Scientist: The site on nicotinamide-nucleotide amidase mixes nonpolar helix side chains with polar groups and loops. How does a 67-residue minibinder cover the greasy parts without depriving the polar ones of hydrogen bonds?

The target sequence is: MLINSKIQQAAQTLGVLLQQRGATVAIAESCTGGAIAAAITAVSGSSAWLELGLVTYSNRFKEQLLNVPTALIAQHGVVSEPVVAQMLLGVCALSSADYGITVSGIAGPGGATAQKPVGTVCFSWGTPSDAIQATQCFQGDRDSVREQAVLFALAGLSQHLKSTG

The starting binder is: QRVLTPAERREARRRRYQRKARKAEAAIREIRRQIETAGGEDRQYLEIDLQAFQFLLKMLRKQLAAL

Predicted starting complex, target first:
Amino acid sequence: MLINSKIQQAAQTLGVLLQQRGATVAIAESCTGGAIAAAITAVSGSSAWLELGLVTYSNRFKEQLLNVPTALIAQHGVVSEPVVAQMLLGVCALSSADYGITVSGIAGPGGATAQKPVGTVCFSWGTPSDAIQATQCFQGDRDSVREQAVLFALAGLSQHLKSTG
Amino acid sequence: QRVLTPAERREARRRRYQRKARKAEAAIREIRRQIETAGGEDRQYLEIDLQAFQFLLKMLRKQLAAL
Repeated sequence: MLINSKIQQAAQTLGVLLQQRGATVAIAESCTGGAIAAAITAVSGSSAWLELGLVTYSNRFKEQLLNVPTALIAQHGVVSEPVVAQMLLGVCALSSADYGITVSGIAGPGGATAQKPVGTVCFSWGTPSDAIQATQCFQGDRDSVREQAVLFALAGLSQHLKSTG
Repeated sequence: QRVLTPAERREARRRRYQRKARKAEAAIREIRRQIETAGGEDRQYLEIDLQAFQFLLKMLRKQLAAL
């Protein structure tokens, strides 16, 4: 199960911070498979602060829905900070949300490249004009990598809000 | 905290989207200025960002028209 008590608490904390700001969030996920959005929607009242959750599992829909350039994916790979940064601009454009959380990664067991082992996950958080990115390499099997990524994604936006508020 | 009426919520959304559109327009102007002196790979990334902010502005204007 990808939604544990730590993830539930992280989603609740994020909701409090967003509601205090009168702000909304949109999510674009890949390797986490919708679990970030699921964690958020499990919080009572989250319809007031979640605008949109997308699982853009294929490169084609990152390109078509989120306006991620094909050349950017070709140059950096789909699991990369430039790609998750563009995904954030795209999901905010589609949703008109104040903030975005975007995630792309290699949960395994396959999918590694020479430069990006299994467990590599890239994130972007923030607004279109003020976004940050990070890359983590989580240990464990596919379920553990995905679970850690969900927690990191939710906690990361809360940390960003606290540092900018 | 006070609950807004539907009309008040719509007006708050309109003001918020207008503010975001102005920010996107400013970002577009700044990126265009940077492109004038950029070359090579730096220019490529600036052009990608320009297209992303143009998309954002297009979608914001579409949302504003629908309010």

Colleague: We can compare each mutant with the parent, meaning the best design so far. All the structures and binding effects we discuss are computed, not measured.

Scientist: What do Tyr45→Asp and Met59→Tyr do on the binder's second helix?

Colleague: The mutant is predicted to bind far worse. In the parent, Tyr45 hydrogen-bonds to target Gln75 and His76, while Met59 rests against target Ala93. The mutant has no reliable placement, and neither edit can be blamed alone.

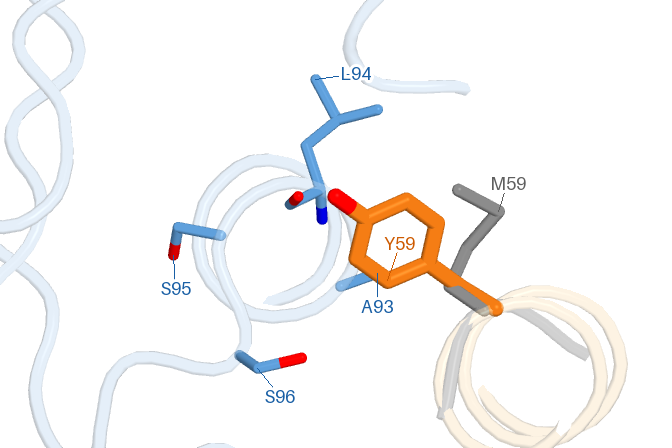
Met59→Tyr is overlaid on the parent's pose near target Ala93 and Leu94, with the old side chain gray, the new one orange and target residues blue. Throughout, dashed lines are the polar contacts of just the one model drawn; the text counts only contacts that most of the models share.

Scientist: And Tyr45→Phe with Gln63→Leu?

Colleague: That pair is predicted to impair binding severely. Phenylalanine lacks the hydroxyl available for bonding to target Gln75 and His76, while leucine replaces a glutamine that grazes target Leu94 and Ser96. The lost hydroxyl may matter, but the new contacts are uncertain.

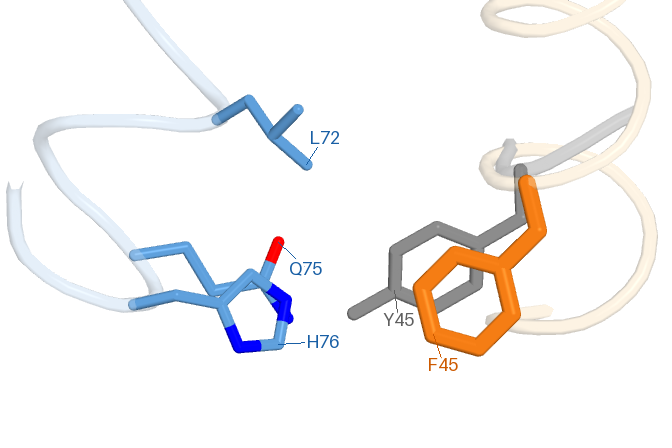
Tyr45→Phe is overlaid on the parent's pose beside target Leu72, Gln75 and His76.

Scientist: What about Ala52→Tyr with Phe55→Ser?

Colleague: Predicted binding is much worse, with no dependable bound arrangement. The parent's Ala52 sits against target Leu89, and Phe55 covers target Asn67 and Ala93. Crowding at one position and lost packing at the other are both plausible.

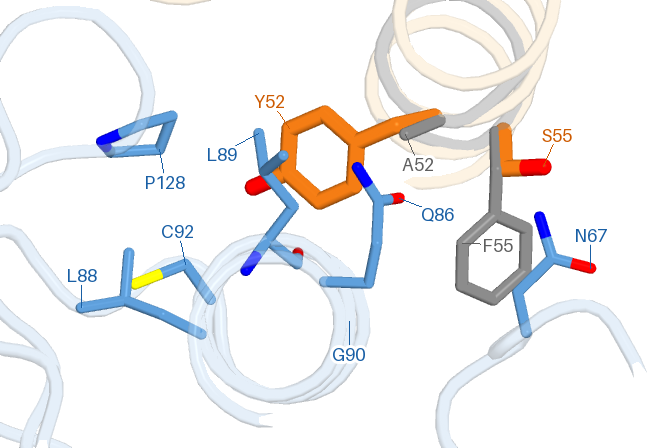
Ala52→Tyr and Phe55→Ser are overlaid on the parent's pose near target Asn67, Gln86 and Leu89.

Scientist: How does Ile48→Tyr fare alone?

Colleague: It is predicted to bind far better, and becomes the parent. Isoleucine contacts target Pro69 and Gln86, whereas tyrosine lies against Pro69 and Leu72. Its broad ring probably covers these nonpolar side chains more effectively.

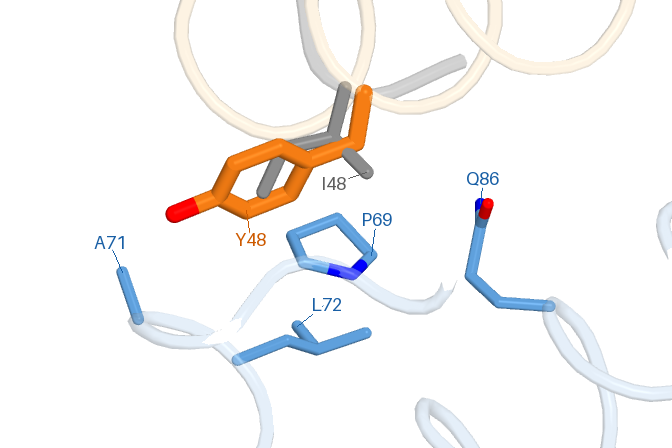
Ile48→Tyr is shown with target Pro69, Ala71, Leu72 and Gln86.

Scientist: What follows from Lys20→Gly and Tyr48→Ala?

Colleague: They are predicted to impair binding greatly. Lys20, on the binder's first helix, forms a salt bridge with target Asp98 and a hydrogen bond to the target's Ser96 backbone. Glycine has no side chain for either, and alanine removes the ring on target Pro69 and Leu72. Both losses could contribute, though the mutant's placement is unresolved.

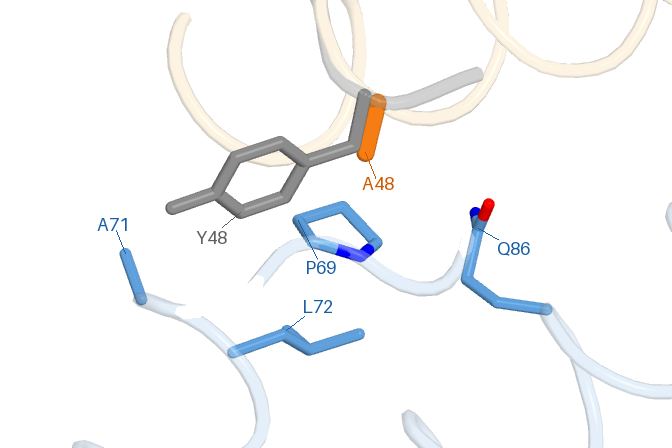
Tyr48→Ala is overlaid on the parent's pose beside target Pro69 and Leu72.

Scientist: And Ala27→Lys with Gln63→Phe?

Colleague: This mutant is predicted to bind better, so both edits carry forward. Binder position 27 makes no lasting contact either way. Phe63 packs against target Leu94 and Ser96, which glutamine only brushes, and binder Met59 also gains Leu94. That suggests the ring helps, although its effect is not isolated.

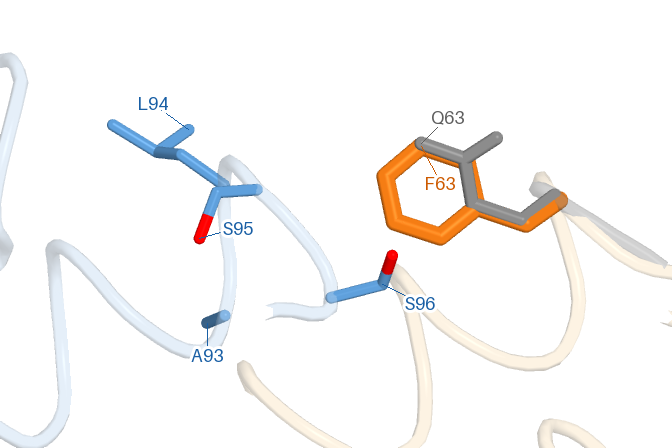
Gln63→Phe is shown with target Leu94 and Ser96.

Scientist: What happens with Tyr48→Ala and Leu56→Arg?

Colleague: Binding is predicted to be far worse, and no trustworthy pose emerges. Besides losing the ring at 48, the binder swaps a leucine lying on target Ala93 and Pro128 for a charged side chain, which that nonpolar patch may accommodate poorly.

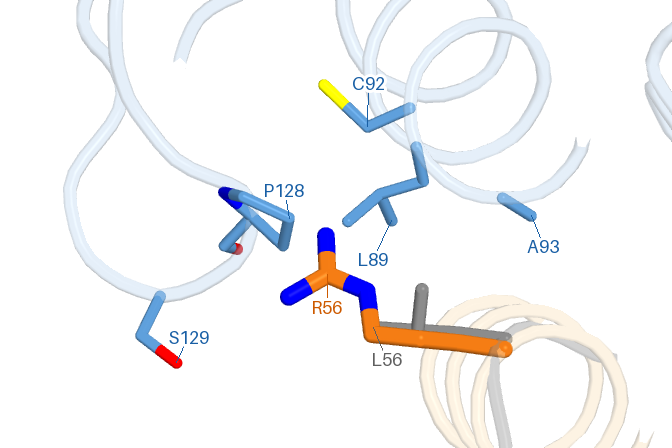
Leu56→Arg is overlaid on the parent's pose near target Ala93 and Pro128.

Scientist: How about Glu41→Ser with Tyr48→Ile?

Colleague: The pair is predicted to impair binding. Binder position 41 loses a faint contact with target Gln75, though binder Tyr45 gains a hydrogen bond there. Ile48 keeps target Pro69 but trades Leu72 for Gln86, consistent with the earlier preference for tyrosine.

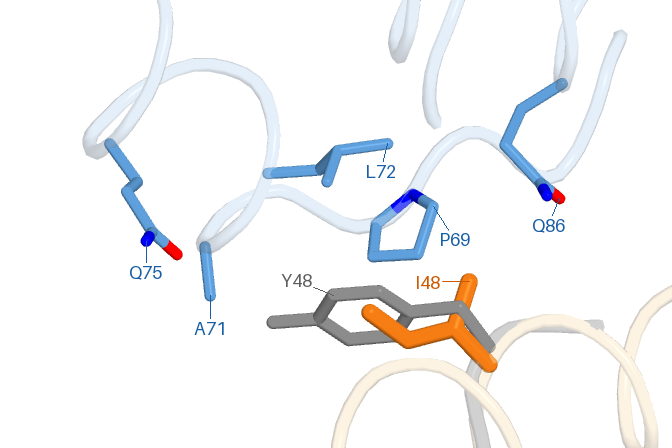
Tyr48→Ile is shown with target Pro69, Leu72 and Gln86.

Scientist: And Lys20→Arg with Gln51→Phe?

Colleague: The mutant is predicted to bind much worse. Arginine keeps the salt bridge to target Asp98 and the backbone bond to target Ser96. Phe51 settles against target Asn67, which glutamine hardly reaches, and other contacts appear elsewhere. The contacts do not explain this loss.

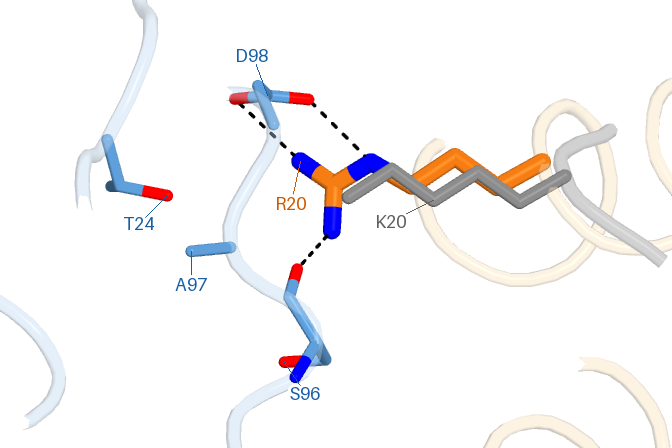
Lys20→Arg is shown with target Ser96, Ala97 and Asp98.

Scientist: What do Tyr45→His and Phe53→Glu do?

Colleague: They are predicted to impair binding sharply, leaving the pose uncertain. The parent's Tyr45 contacts target Leu72 and His76, and its Phe53 lies on target Leu89 and Pro128. Burying a carboxylate there would probably be costly, and the smaller histidine may also contribute.

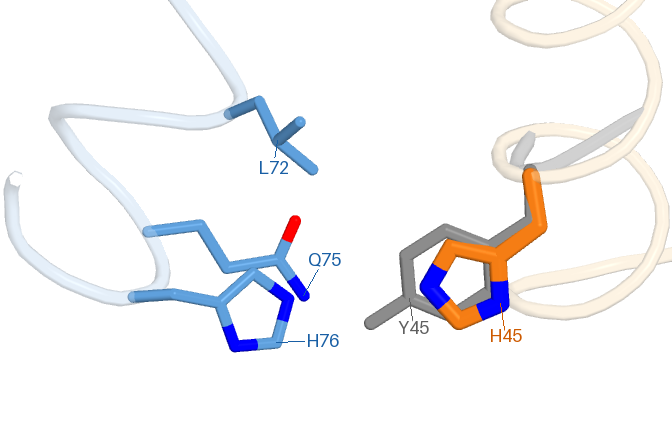
Tyr45→His is overlaid on the parent's pose beside target Leu72, Gln75 and His76.

Scientist: What about Gln44→Asn with Ala52→Tyr?

Colleague: Far worse binding is predicted, without a credible placement. Asparagine shortens a side chain that just reaches target Gln75, while tyrosine adds bulk where alanine meets target Leu89. Both Tyr52 mutants hint at limited room, though each carries another edit.

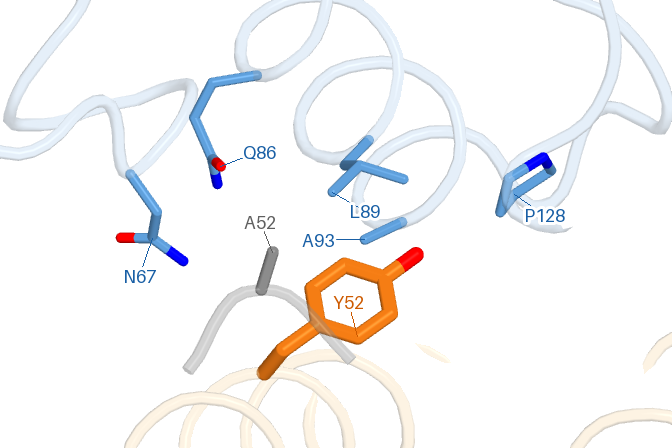
Ala52→Tyr is shown with target Asn67, Gln86 and Leu89.

Scientist: And Phe55→Gln alone?

Colleague: That edit is predicted to impair binding greatly. Phenylalanine spans target Asn67, Ala93 and Leu94, whereas glutamine merely skims Asn67. A flexible polar chain apparently cannot replace the ring's nonpolar surface.

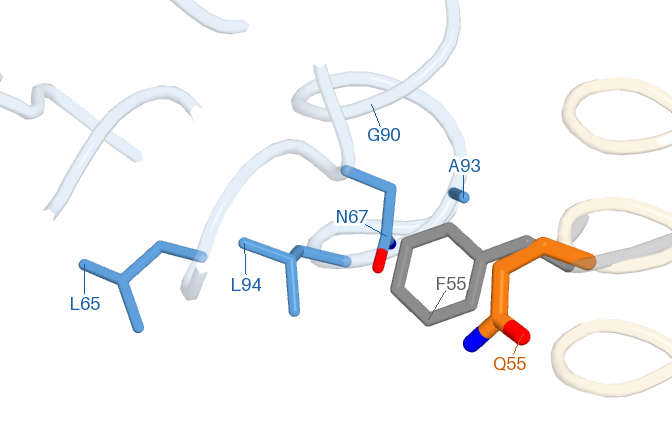
Phe55→Gln is shown with target Asn67, Ala93 and Leu94.

Scientist: How do Tyr48→Phe and Met59→Phe fare?

Colleague: This mutant is predicted to bind far worse. Phe48 retains target Pro69 and Leu72 and adds Ala71, while Phe59 keeps methionine's contacts with target Ala93 and Leu94. The contacts offer no explanation, although the missing hydroxyl or the stiffer side chain at 59 might matter.

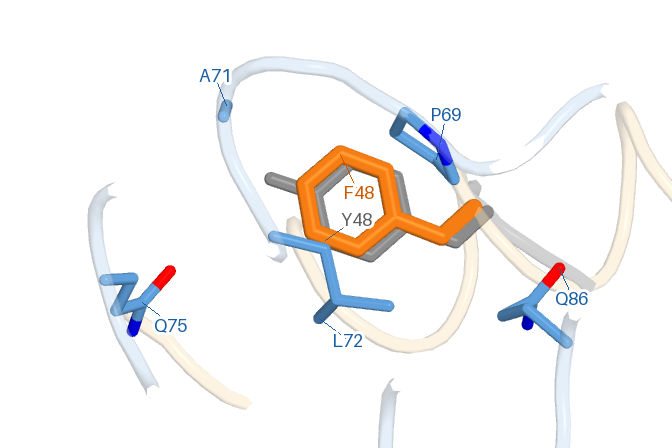
Tyr48→Phe is shown with target Pro69, Ala71 and Leu72.

Scientist: What about Asp49→Arg with Ala52→Gly?

Colleague: Together they are predicted to improve binding, and both enter the parent. Asp49's hydrogen bond to target Gln86 gives way to Arg49 bonding the target's Ala85 backbone and lying along Leu89. Gly52 only grazes target Gln86 and Leu89, where alanine packs on the latter.

Binder Tyr48 gains target Ala71 and bonds through its own backbone to Gln86, while binder Tyr45 gains target Pro82 but loses its His76 bond. Glycine usually destabilizes helices, yet here it may allow a closer fit. The two effects cannot be separated.

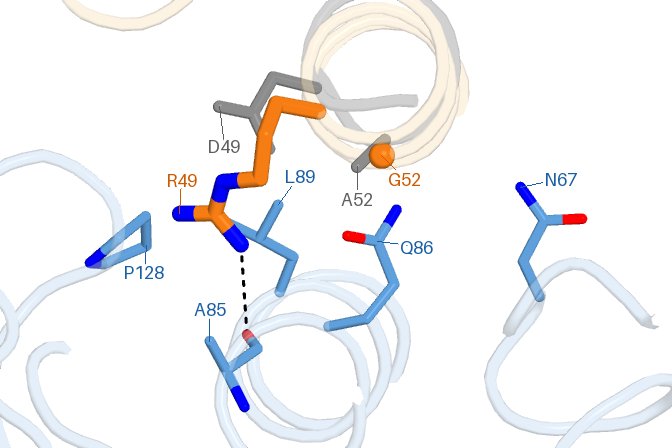
Asp49→Arg and Ala52→Gly are shown with target Ala85, Gln86 and Leu89.

Scientist: And Tyr48→Ile with Phe63→Gln?

Colleague: Predicted binding is worse. Ile48 keeps target Pro69, Leu72 and the Gln86 bond but loses Ala71. Gln63 scarcely meets target Leu94 and Ser96, and binder Phe53 loses target Ser129. Reduced packing is the likely cause.

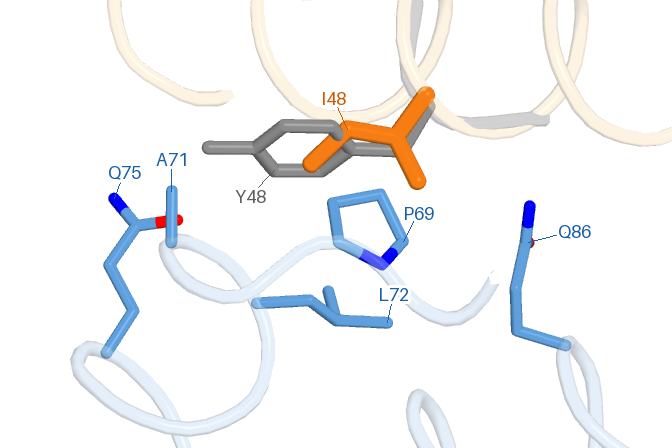
Tyr48→Ile is shown with target Pro69, Ala71, Leu72 and Gln86.

Scientist: What does Gly52→Met do?

Colleague: It is predicted to impair binding severely. Methionine contacts target Asn67, Gln86 and Leu89, but the binder loses Tyr48's bond to target Gln86, Arg49's bond to target Ala85 and Phe55's contact with target Gly90. The larger side chain seems to gain contacts by wedging its neighbors away.

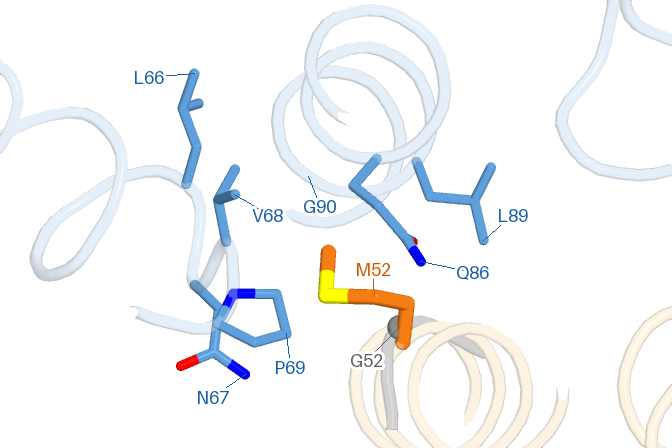
Gly52→Met is shown with target Asn67, Gln86, Leu89 and Gly90.

Scientist: How about Tyr45→Ser with Phe55→Ile?

Colleague: The mutant is predicted to bind much worse. Ser45 gives up target Leu72 and Pro82, and Ile55 keeps target Asn67 but loses Gly90, Ala93 and Leu94. Binder Tyr48 and Arg49 also lose contacts, although Lys27 reaches target Ser129. The smaller side chains probably loosen the wider interface.

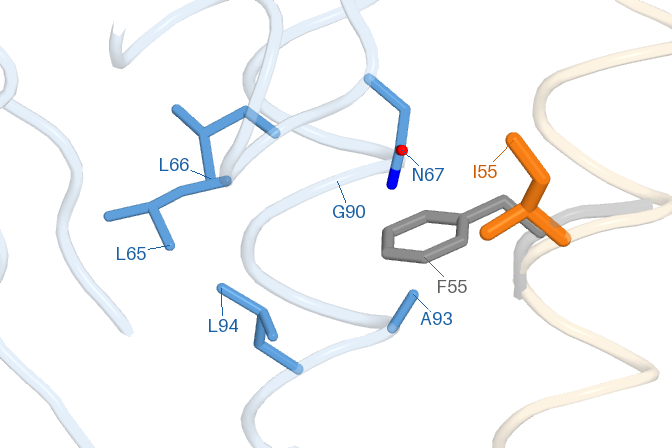
Phe55→Ile is shown with target Asn67, Gly90, Ala93 and Leu94.

Scientist: And Gln44→Phe?

Colleague: It is predicted to bind worse. Glutamine hydrogen-bonds to target Gln75, whereas phenylalanine finds no stable partner. Binder Glu41 picks up a bond to Gln75, apparently without making up the loss.

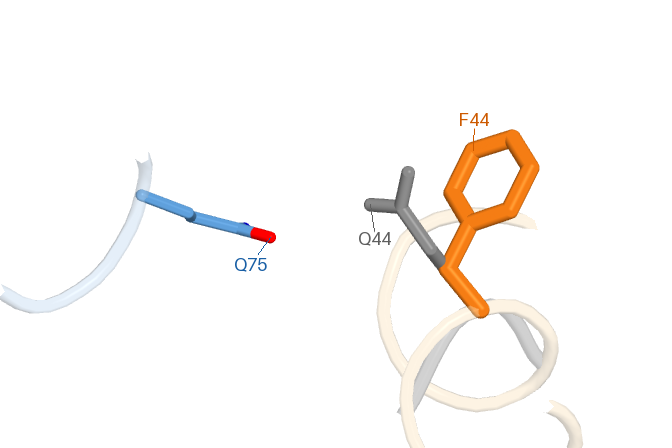
Gln44→Phe is shown with target Gln75.

Scientist: Which design is best overall?

Colleague: The one carrying Ala27→Lys, Ile48→Tyr, Asp49→Arg, Ala52→Gly and Gln63→Phe. It is predicted to bind far better than the start, with a confidently modelled interface.

Its sequence is: QRVLTPAERREARRRRYQRKARKAEAKIREIRRQIETAGGEDRQYLEYRLQGFQFLLKMLRKFLAAL

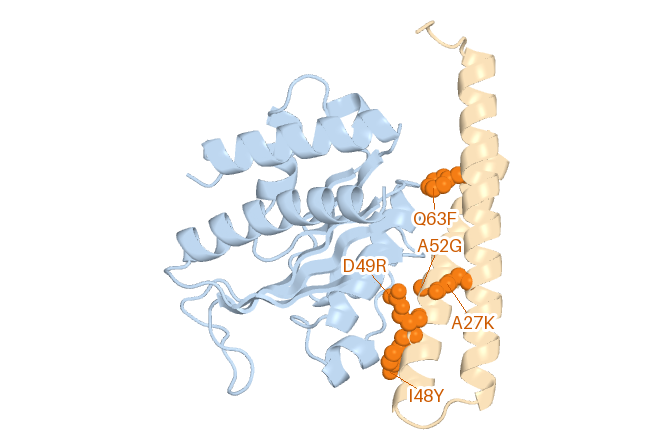
The final complex shows the target in pale blue, the binder in pale orange and side chains that differ from the start as orange spheres.

Scientist: So what does this target want from a binder?

Colleague: The predictions favor a helix with a largely aromatic and nonpolar face. Single edits support Tyr48 over target Pro69 and Leu72, Phe55 over target Ala93 and Leu94, a tiny residue at 52, and a hydrogen-bonding Gln44 beside target Gln75.

Paired edits give less direct support to Tyr45 on target Leu72 and Pro82, Phe53 and Leu56 around target Pro128, and Met59 and Phe63 on target Leu94. The same holds for Arg49 reaching the target's Ala85 backbone and Lys20 pairing with target Asp98.

The predictions disfavor bulk at binder position 52, removing the rings at 48 or 55, and probably charge at 53 or 56. Extra rings are no general remedy, since mutants with phenylalanine at 44, 51 or 59 are all predicted to bind worse.